A nanobody against ribosomal protein bS6

A histidine, flanked by an arginine on one side and a run of aliphatic residues on the other, marks one strand of the small ribosomal subunit protein bS6 from the Patescibacteria group. This protein is the target, and the binder is a nanobody (VHH). All structures and binding effects described here come from computation, not experiment.

Target sequence: MRKYRLILVLKSDIKKEEKQKLLDDVKKWAGKISEEKVEEIGEKKFAYTIKHEKKGDYVMIRFSSERVEGDLEKRILMQNSVLRHLLIRD

Starting nanobody: QVQLVESGGGLVQAGGSLRLSCAVSGRTFSRYHIGWFRQAPGKEREFVAGIISRGGETYVADSAKGRFTISRDNAKNSVYLQMDSLKPEDTALYYCAAIQTYGLIDEPLWQFSNYWGQGTQVTVSS

Here is the predicted structure of the unmutated complex.
Amino acid sequence: MRKYRLILVLKSDIKKEEKQKLLDDVKKWAGKISEEKVEEIGEKKFAYTIKHEKKGDYVMIRFSSERVEGDLEKRILMQNSVLRHLLIRD
Amino acid sequence: QVQLVESGGGLVQAGGSLRLSCAVSGRTFSRYHIGWFRQAPGKEREFVAGIISRGGETYVADSAKGRFTISRDNAKNSVYLQMDSLKPEDTALYYCAAIQTYGLIDEPLWQFSNYWGQGTQVTVSS
Repeated sequence: MRKYRLILVLKSDIKKEEKQKLLDDVKKWAGKISEEKVEEIGEKKFAYTIKHEKKGDYVMIRFSSERVEGDLEKRILMQNSVLRHLLIRD
Repeated sequence: QVQLVESGGGLVQAGGSLRLSCAVSGRTFSRYHIGWFRQAPGKEREFVAGIISRGGETYVADSAKGRFTISRDNAKNSVYLQMDSLKPEDTALYYCAAIQTYGLIDEPLWQFSNYWGQGTQVTVSS
């Protein structure tokens, strides 16, 4: 079992229901995971401006897994509400 | 594991230049995005510049744009921060950080890195 941190930077205007559905989908796309915990980090301004966005809503999902599904990040990249993501294996 | 060691800090007059180095241990250097951060006393750590793995794309914070340049030398497992036109407000402890990830990374995400150096002090006198 390995511990992971998945950080998502979401559009700051994402609707609450859309955000919850996205988080549920991401946990599902990760495959067999355990000990998952969602940490709301909150809205943060970017240190540099790229592509018209100056801020985002940061969320971290901590979880344990033997092997994260290989298409997790590809599916995240398809989500219009996700500005950036980072998957870290601790 | 990866270890990062910063060097090149020191005392310099306003308008002067310094070159910081970040030496990264091991064969995994080419897999890491490397970022420079700084922290002045009583302030939060802030992003300065970053360089992504392999392709070498760079990002520079607005406060340093036009003055600081980041580069990497894969043969020496090192990343450099060239700091020109230094100002007293650039005074801080400068850290490098390493992160391995799939996909693109920008400034908001380097702060979540597992690997940080101990820092090198830069002091800019007026």

Residues are numbered sequentially along each chain, not by an antibody scheme. Every replacement is in the binder, and each variant is made from and compared with the template, the best design so far.

1. I99D/F112V puts a charge in place of one hydrophobic CDR3 residue and shrinks another. The starting design has no reliable pose, so neither original residue has known partners. The predicted grip on the target loosens. The variant cannot be placed reliably either, leaving no contacts to explain the loss.

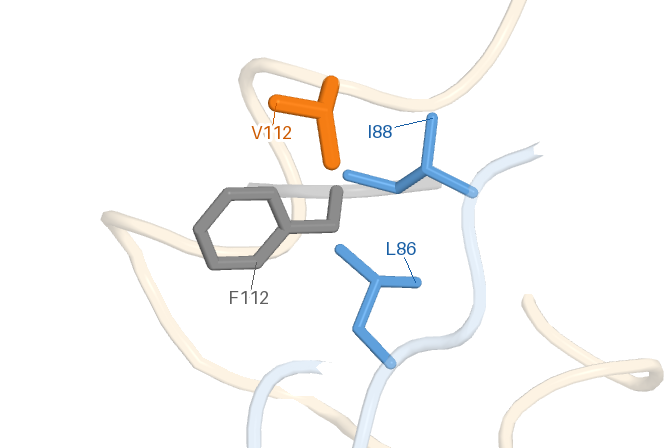
F112V near target L86 and I88, with the earlier binder laid onto the variant's pose; in close-ups the old side chain is gray, the new one orange and target residues blue. Only one of the repeated predictions is pictured each time, with dashes for its possible hydrogen bonds; only those that persist from model to model count as bonds in the text.

2. L104M/P108N/F112D changes three CDR3 residues whose contacts are likewise unknown. By prediction, it is likely a setback. The pose stays uncertain. As in variant 1, the aromatic ring at 112 is gone, but the accompanying replacements prevent blaming that alone.

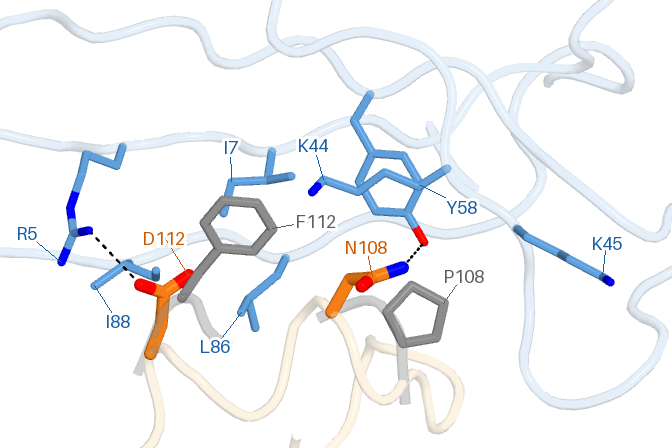
F112D and P108N with target R5, I7, K44, Y58, L86 and I88.

3. D106G removes an acidic CDR3 side chain with no established partner. Modeling suggests that the binder retains about the same affinity. The complex remains ill defined, and the template keeps D106.

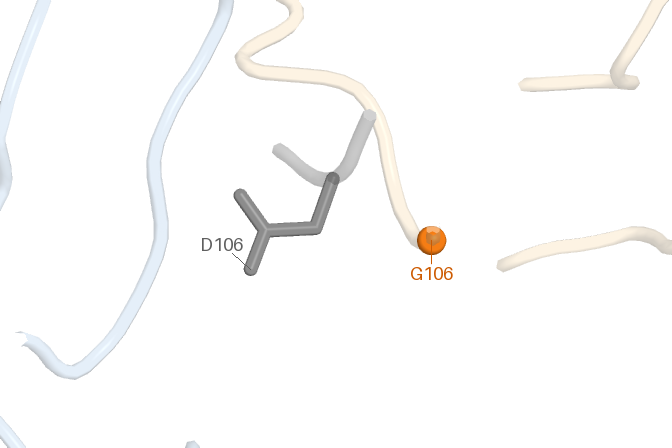
D106G, with the earlier binder laid onto the variant's pose and no target residue near enough to draw.

4. Y102P/D106S/P108R removes a ring and an acid from CDR3 and exchanges its proline for arginine, all at positions without assignable contacts. The modeled grip loosens. No dependable pose emerges. Moving a proline could disturb the loop's shape, but this is conjecture.

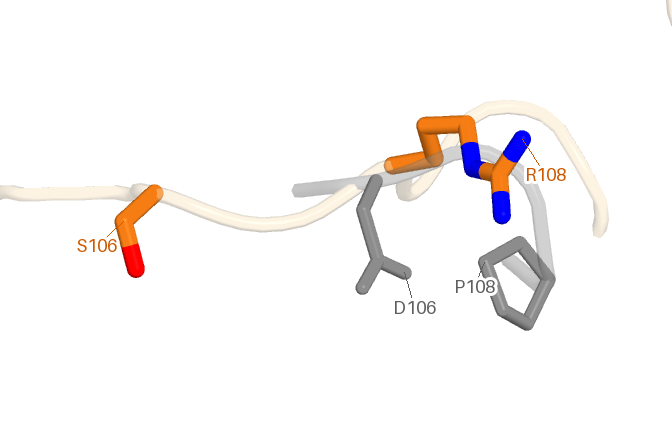
P108R and D106S, with the earlier binder laid onto the variant's pose and no target residue within drawing range.

5. Y59F/Y102N takes a hydroxyl from CDR2 and puts a small amide in place of a CDR3 tyrosine. Neither tyrosine has known partners. The pair is predicted to be a wash. The binder's placement is still unresolved, and the starting design remains the template.

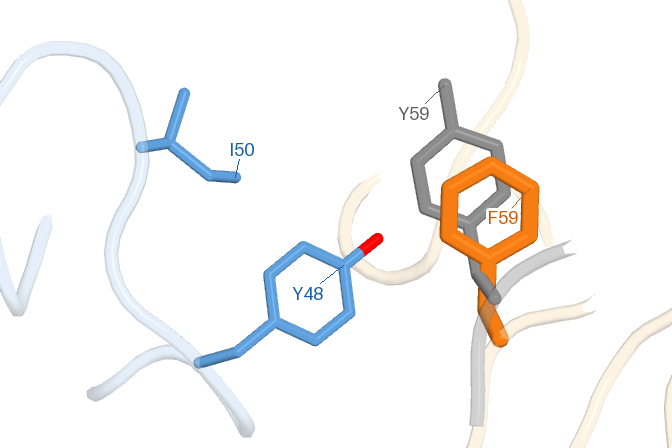
Y59F beside target Y48 and I50.

6. N114P introduces proline late in CDR3, where the asparagine has no assignable contact. Modeling suggests that the binder gains affinity, and this variant becomes the template. A credible pose appears, with the binder's F47 and Y59 against target Y48, although P114 itself makes no lasting contact. Proline restricts the backbone, so the benefit may come from a better-ordered loop.

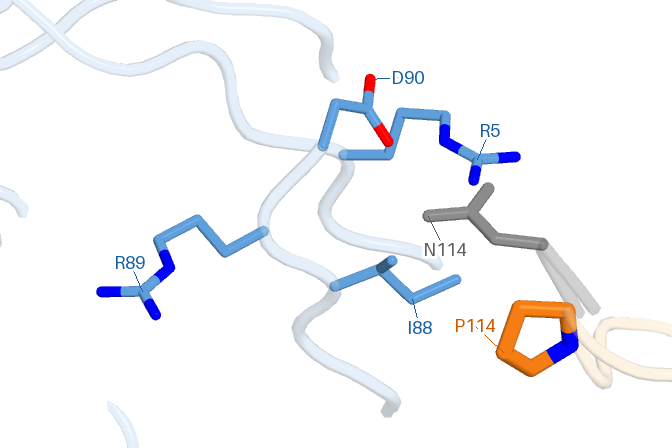
N114P near target R5, I88, R89 and D90.

7. P108D replaces a CDR3 proline that has no persistent contact with the target. The predicted grip loosens. The pose becomes uncertain again, perhaps because the loop loses a backbone restraint and, in this setting, gains nothing in return.

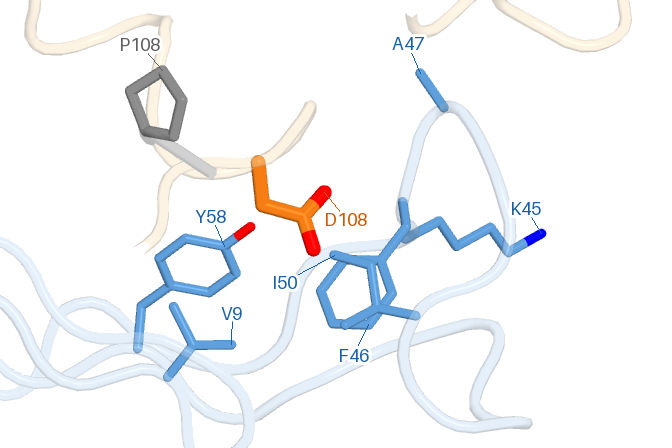
P108D, laid onto the template's pose, near target V9, F46, A47 and Y58.

8. G103S/P108D combines the same aspartate with a serine in place of a CDR3 glycine. Neither original residue holds on to the target. The computed result is a large improvement, and the pair enters the template.

The binder shifts, taking its F47 and Y59 away from target Y48. S103 hydrogen-bonds to the target's helical E73 and to the backbone of L87, and rests against L86, while D108 only grazes target R84. The binder's Q100 forms a backbone hydrogen bond with target R89, and its E44 a salt bridge with target K44, although its R31 comes near the like-charged R89. Since only G103S separates this variant from variant 7, serine makes the difference when D108 is present. Its small hydroxyl plausibly anchors the loop between helix and strand.

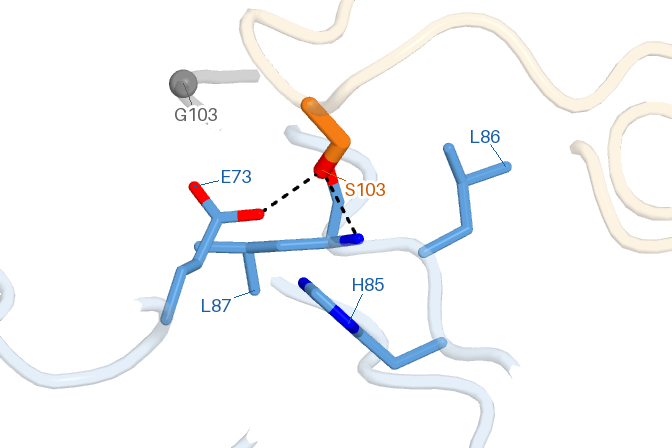
G103S with target E73, H85, L86 and L87.

9. S103D/F112W alters that serine and a CDR3 phenylalanine. F112 lies against target I7, I41, Y58 and M60, and its backbone hydrogen-bonds to R5. Modeling suggests a large loss of affinity. No reliable pose survives. Aspartate could repel target E73 and tryptophan could overfill the hydrophobic patch, but the effects cannot be separated.

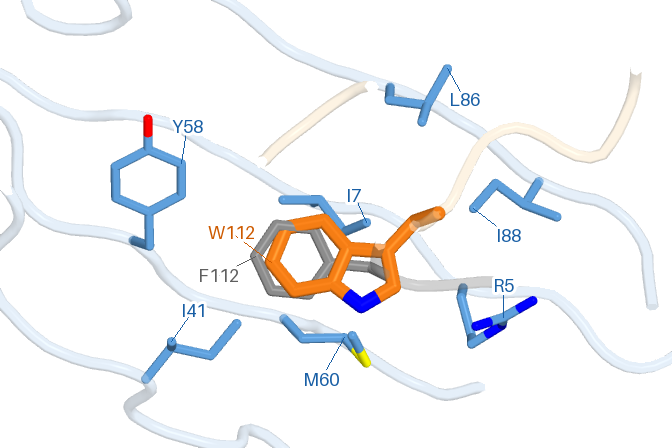
F112W with target R5, I7, I41, Y58 and M60.

10. T101Y/S103F/D108W places three aromatic residues in CDR3. T101 and S103 both touch target L86 and hydrogen-bond to the L87 backbone, while D108 brushes R84. The predicted grip loosens sharply. The binder no longer settles in a defined position, possibly because large rings cannot stand in for small hydroxyl-bearing side chains so close to the strand.

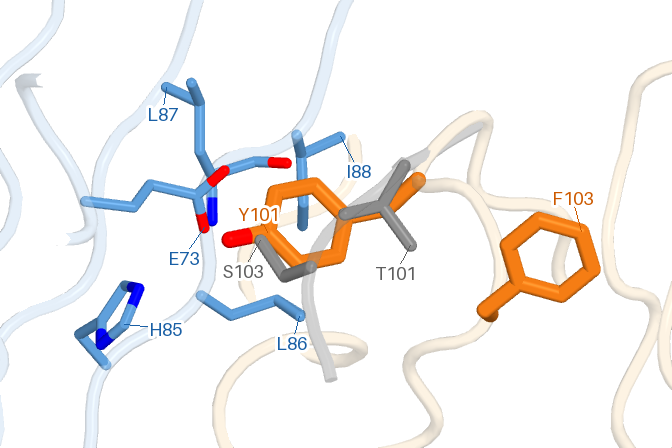
S103F and T101Y, laid onto the template's pose, with target E73, L86 and L87.

11. S103F/D108E/F112Y replaces the serine bonded to target E73 and L87, lengthens the acid near R84, and adds a hydroxyl to the ring on the hydrophobic patch. It is likely a major setback for predicted binding. The pose is again unreliable. Two replacements are conservative, which casts suspicion on S103F without isolating it.

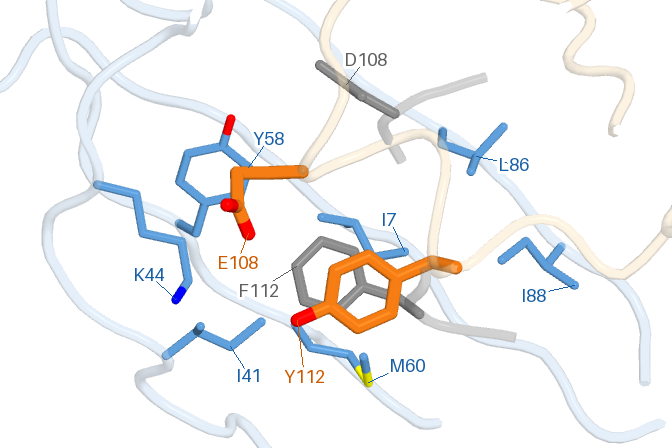
F112Y and D108E with target I7, I41, K44, Y58 and M60.

12. Q100D changes a CDR3 glutamine that lies along target R89 and shares a backbone hydrogen bond with it. Modeling suggests that the binder loses affinity. D100 keeps both interactions and adds a salt bridge to R89, and the binder's I99 and P114 gain hydrophobic contacts. However, its L109 leaves target Y58 and H85, and the bridge from its E44 to target K44 disappears. The new ion pair apparently fails to repay these rearrangements or the cost of shedding water.

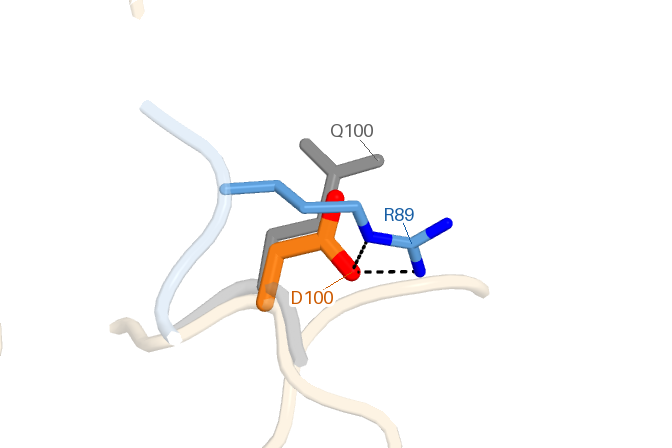
Q100D beside target R89.

13. Q100R/D108S/S113F changes the glutamine paired with target R89, the aspartate near R84, and a CDR3 serine that lightly touches R5 and I88. The modeled grip loosens greatly. In a shifted pose, R100 sits near the like-charged R89 without the backbone bond, and the binder's T101 loses its bond to target L87. S108 reaches target F46 and Y58, while F113 finds no stable partner. Repulsion and lost pairing along the strand are plausible causes, though no single replacement is isolated.

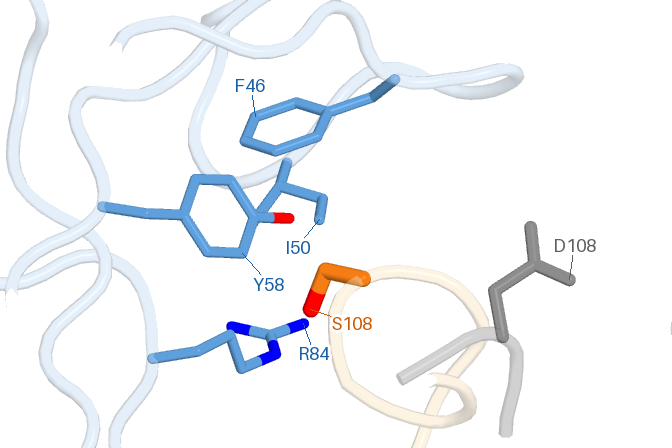
D108S, with the earlier binder laid onto the variant's pose, near target F46, I50, Y58 and R84.

14. T101W/F112L/Y115R replaces the threonine at target L86 and L87, the phenylalanine on the hydrophobic patch, and a CDR3 tyrosine resting on target D90. The prediction is a severe setback. With no trustworthy pose, nothing shows whether R115 could pair with D90. Crowding at 101 and poorer filling at 112 may both contribute.

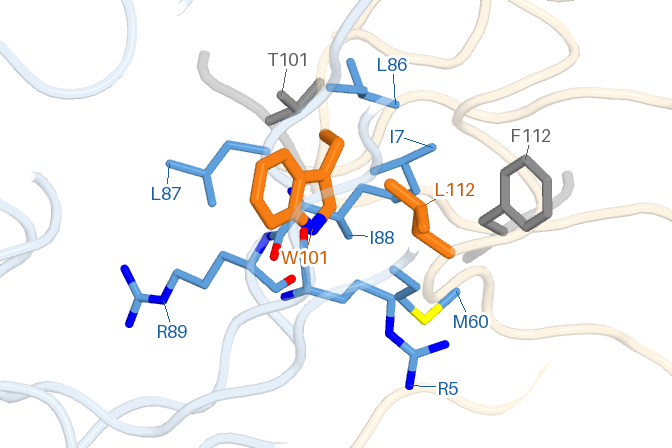
F112L and T101W, laid onto the template's pose, with target I7, M60, L86, L87 and I88.

15. H33S/D106Q/S113A changes a CDR1 histidine with no regular target contact, the aspartate salt-bridged to target R84, and the serine skimming R5 and I88. Modeling suggests that the binder gains affinity, and all three replacements join the template.

Q106 lies against R84 and hydrogen-bonds to it, while the binder's D108 now supplies the salt bridge and also bonds to target Y58. The binder's I99 and I105 gain contact with target I88 and L86, respectively. S33 stays out of contact and A113 just reaches R5, while the contacts of binder E44 with K44 and binder P114 with R5 are lost. An amide and an acid may surround R84 better than two competing acids, but the credit belongs to the set.

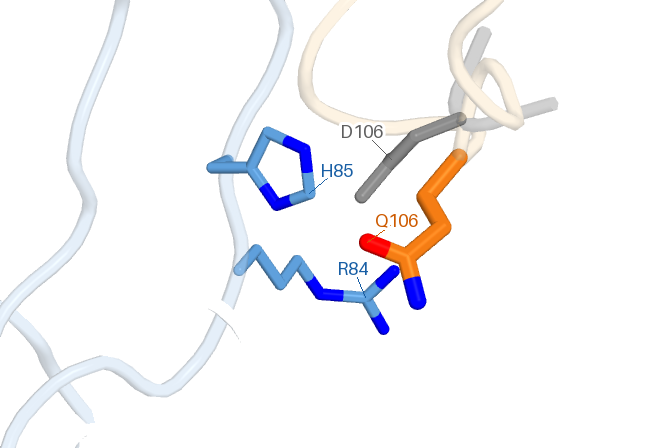
D106Q with target R84 and H85.

16. S103I/F112Y removes the hydroxyl that bonds to target E73 and L87 and adds one to the ring lying on I7, I41, Y58 and M60. The predicted grip loosens markedly. I103 makes only glancing contact with target E73 and H85, and Y112 keeps its predecessor's partners except Y58. The binder's Q100 and T101 lose their hydrogen bonds to target R89 and L87. This pattern suggests that isoleucine lifts the loop off the strand, although tyrosine may share the blame.

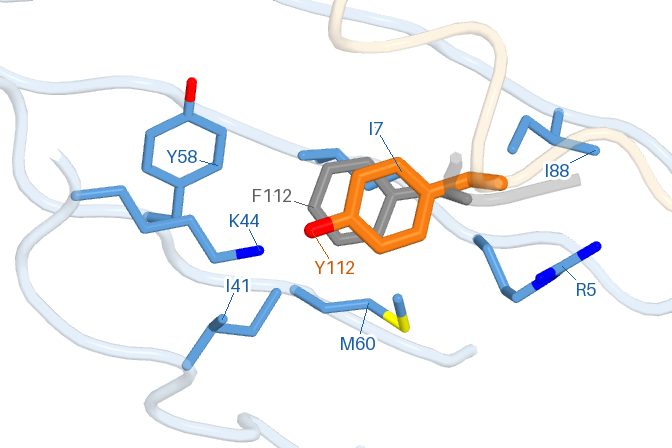
F112Y with target R5, I7, I41, Y58 and M60.

17. D108N/F112L neutralizes the aspartate that engages target R84 and Y58, and puts leucine in place of the ring on the hydrophobic patch. It is likely a large setback for computed affinity. The pose becomes unreliable. Asparagine cannot form the salt bridge and leucine offers less surface, so either could be responsible.

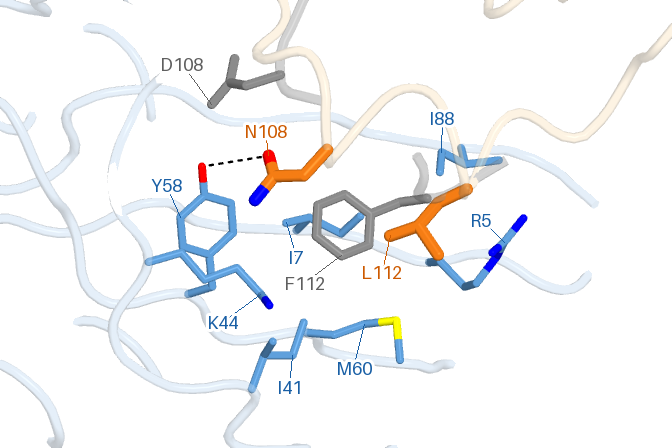
F112L and D108N with target I7, I41, K44, Y58 and M60.

The best design overall is variant 15, which carries H33S/G103S/D106Q/P108D/S113A/N114P. It has a confidently modeled interface and is predicted to bind far better than the starting nanobody.

Final sequence: QVQLVESGGGLVQAGGSLRLSCAVSGRTFSRYSIGWFRQAPGKEREFVAGIISRGGETYVADSAKGRFTISRDNAKNSVYLQMDSLKPEDTALYYCAAIQTYSLIQEDLWQFAPYWGQGTQVTVSS

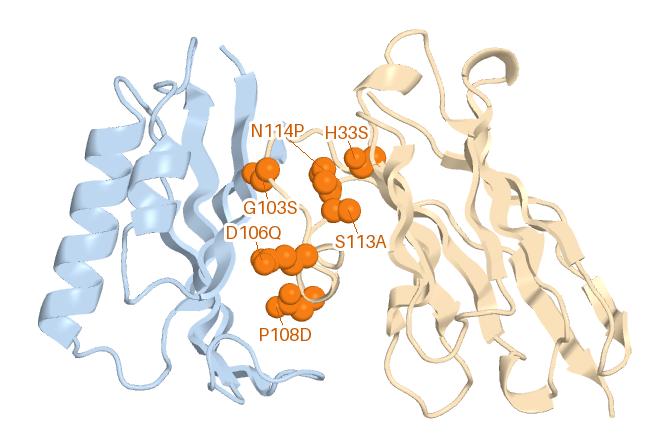
The final complex, with the target pale blue, the binder pale orange and side chains that differ from the start as orange spheres.

The predictions favor a CDR3 that lies along the target strand from R84 to R89. Small hydroxyl-bearing residues suit binder positions 101 and 103, where both reach the target's L87 backbone and serine 103 also reaches E73. Neutral glutamine at 100 pairs with the R89 backbone, while glutamine at 106 and aspartate at 108 share R84. That aspartate is favored only in the company of serine 103.

Hydrophobic contacts complete the interface. Phenylalanine at 112 covers target I7, I41, Y58 and M60, and the binder's I105 and L109 lie on L86. Its I99 and P114 lie on I88, with the proline perhaps also ordering the loop. At the edges, binder Y115 meets target D90 and framework D62 bonds to target Y48.

The models argue against bulk at 101, bulk or negative charge at 103, and any of the tested substitutes for F112, although these were all tried alongside other replacements. They also disfavor a charged residue at 100, even the aspartate that gains a salt bridge.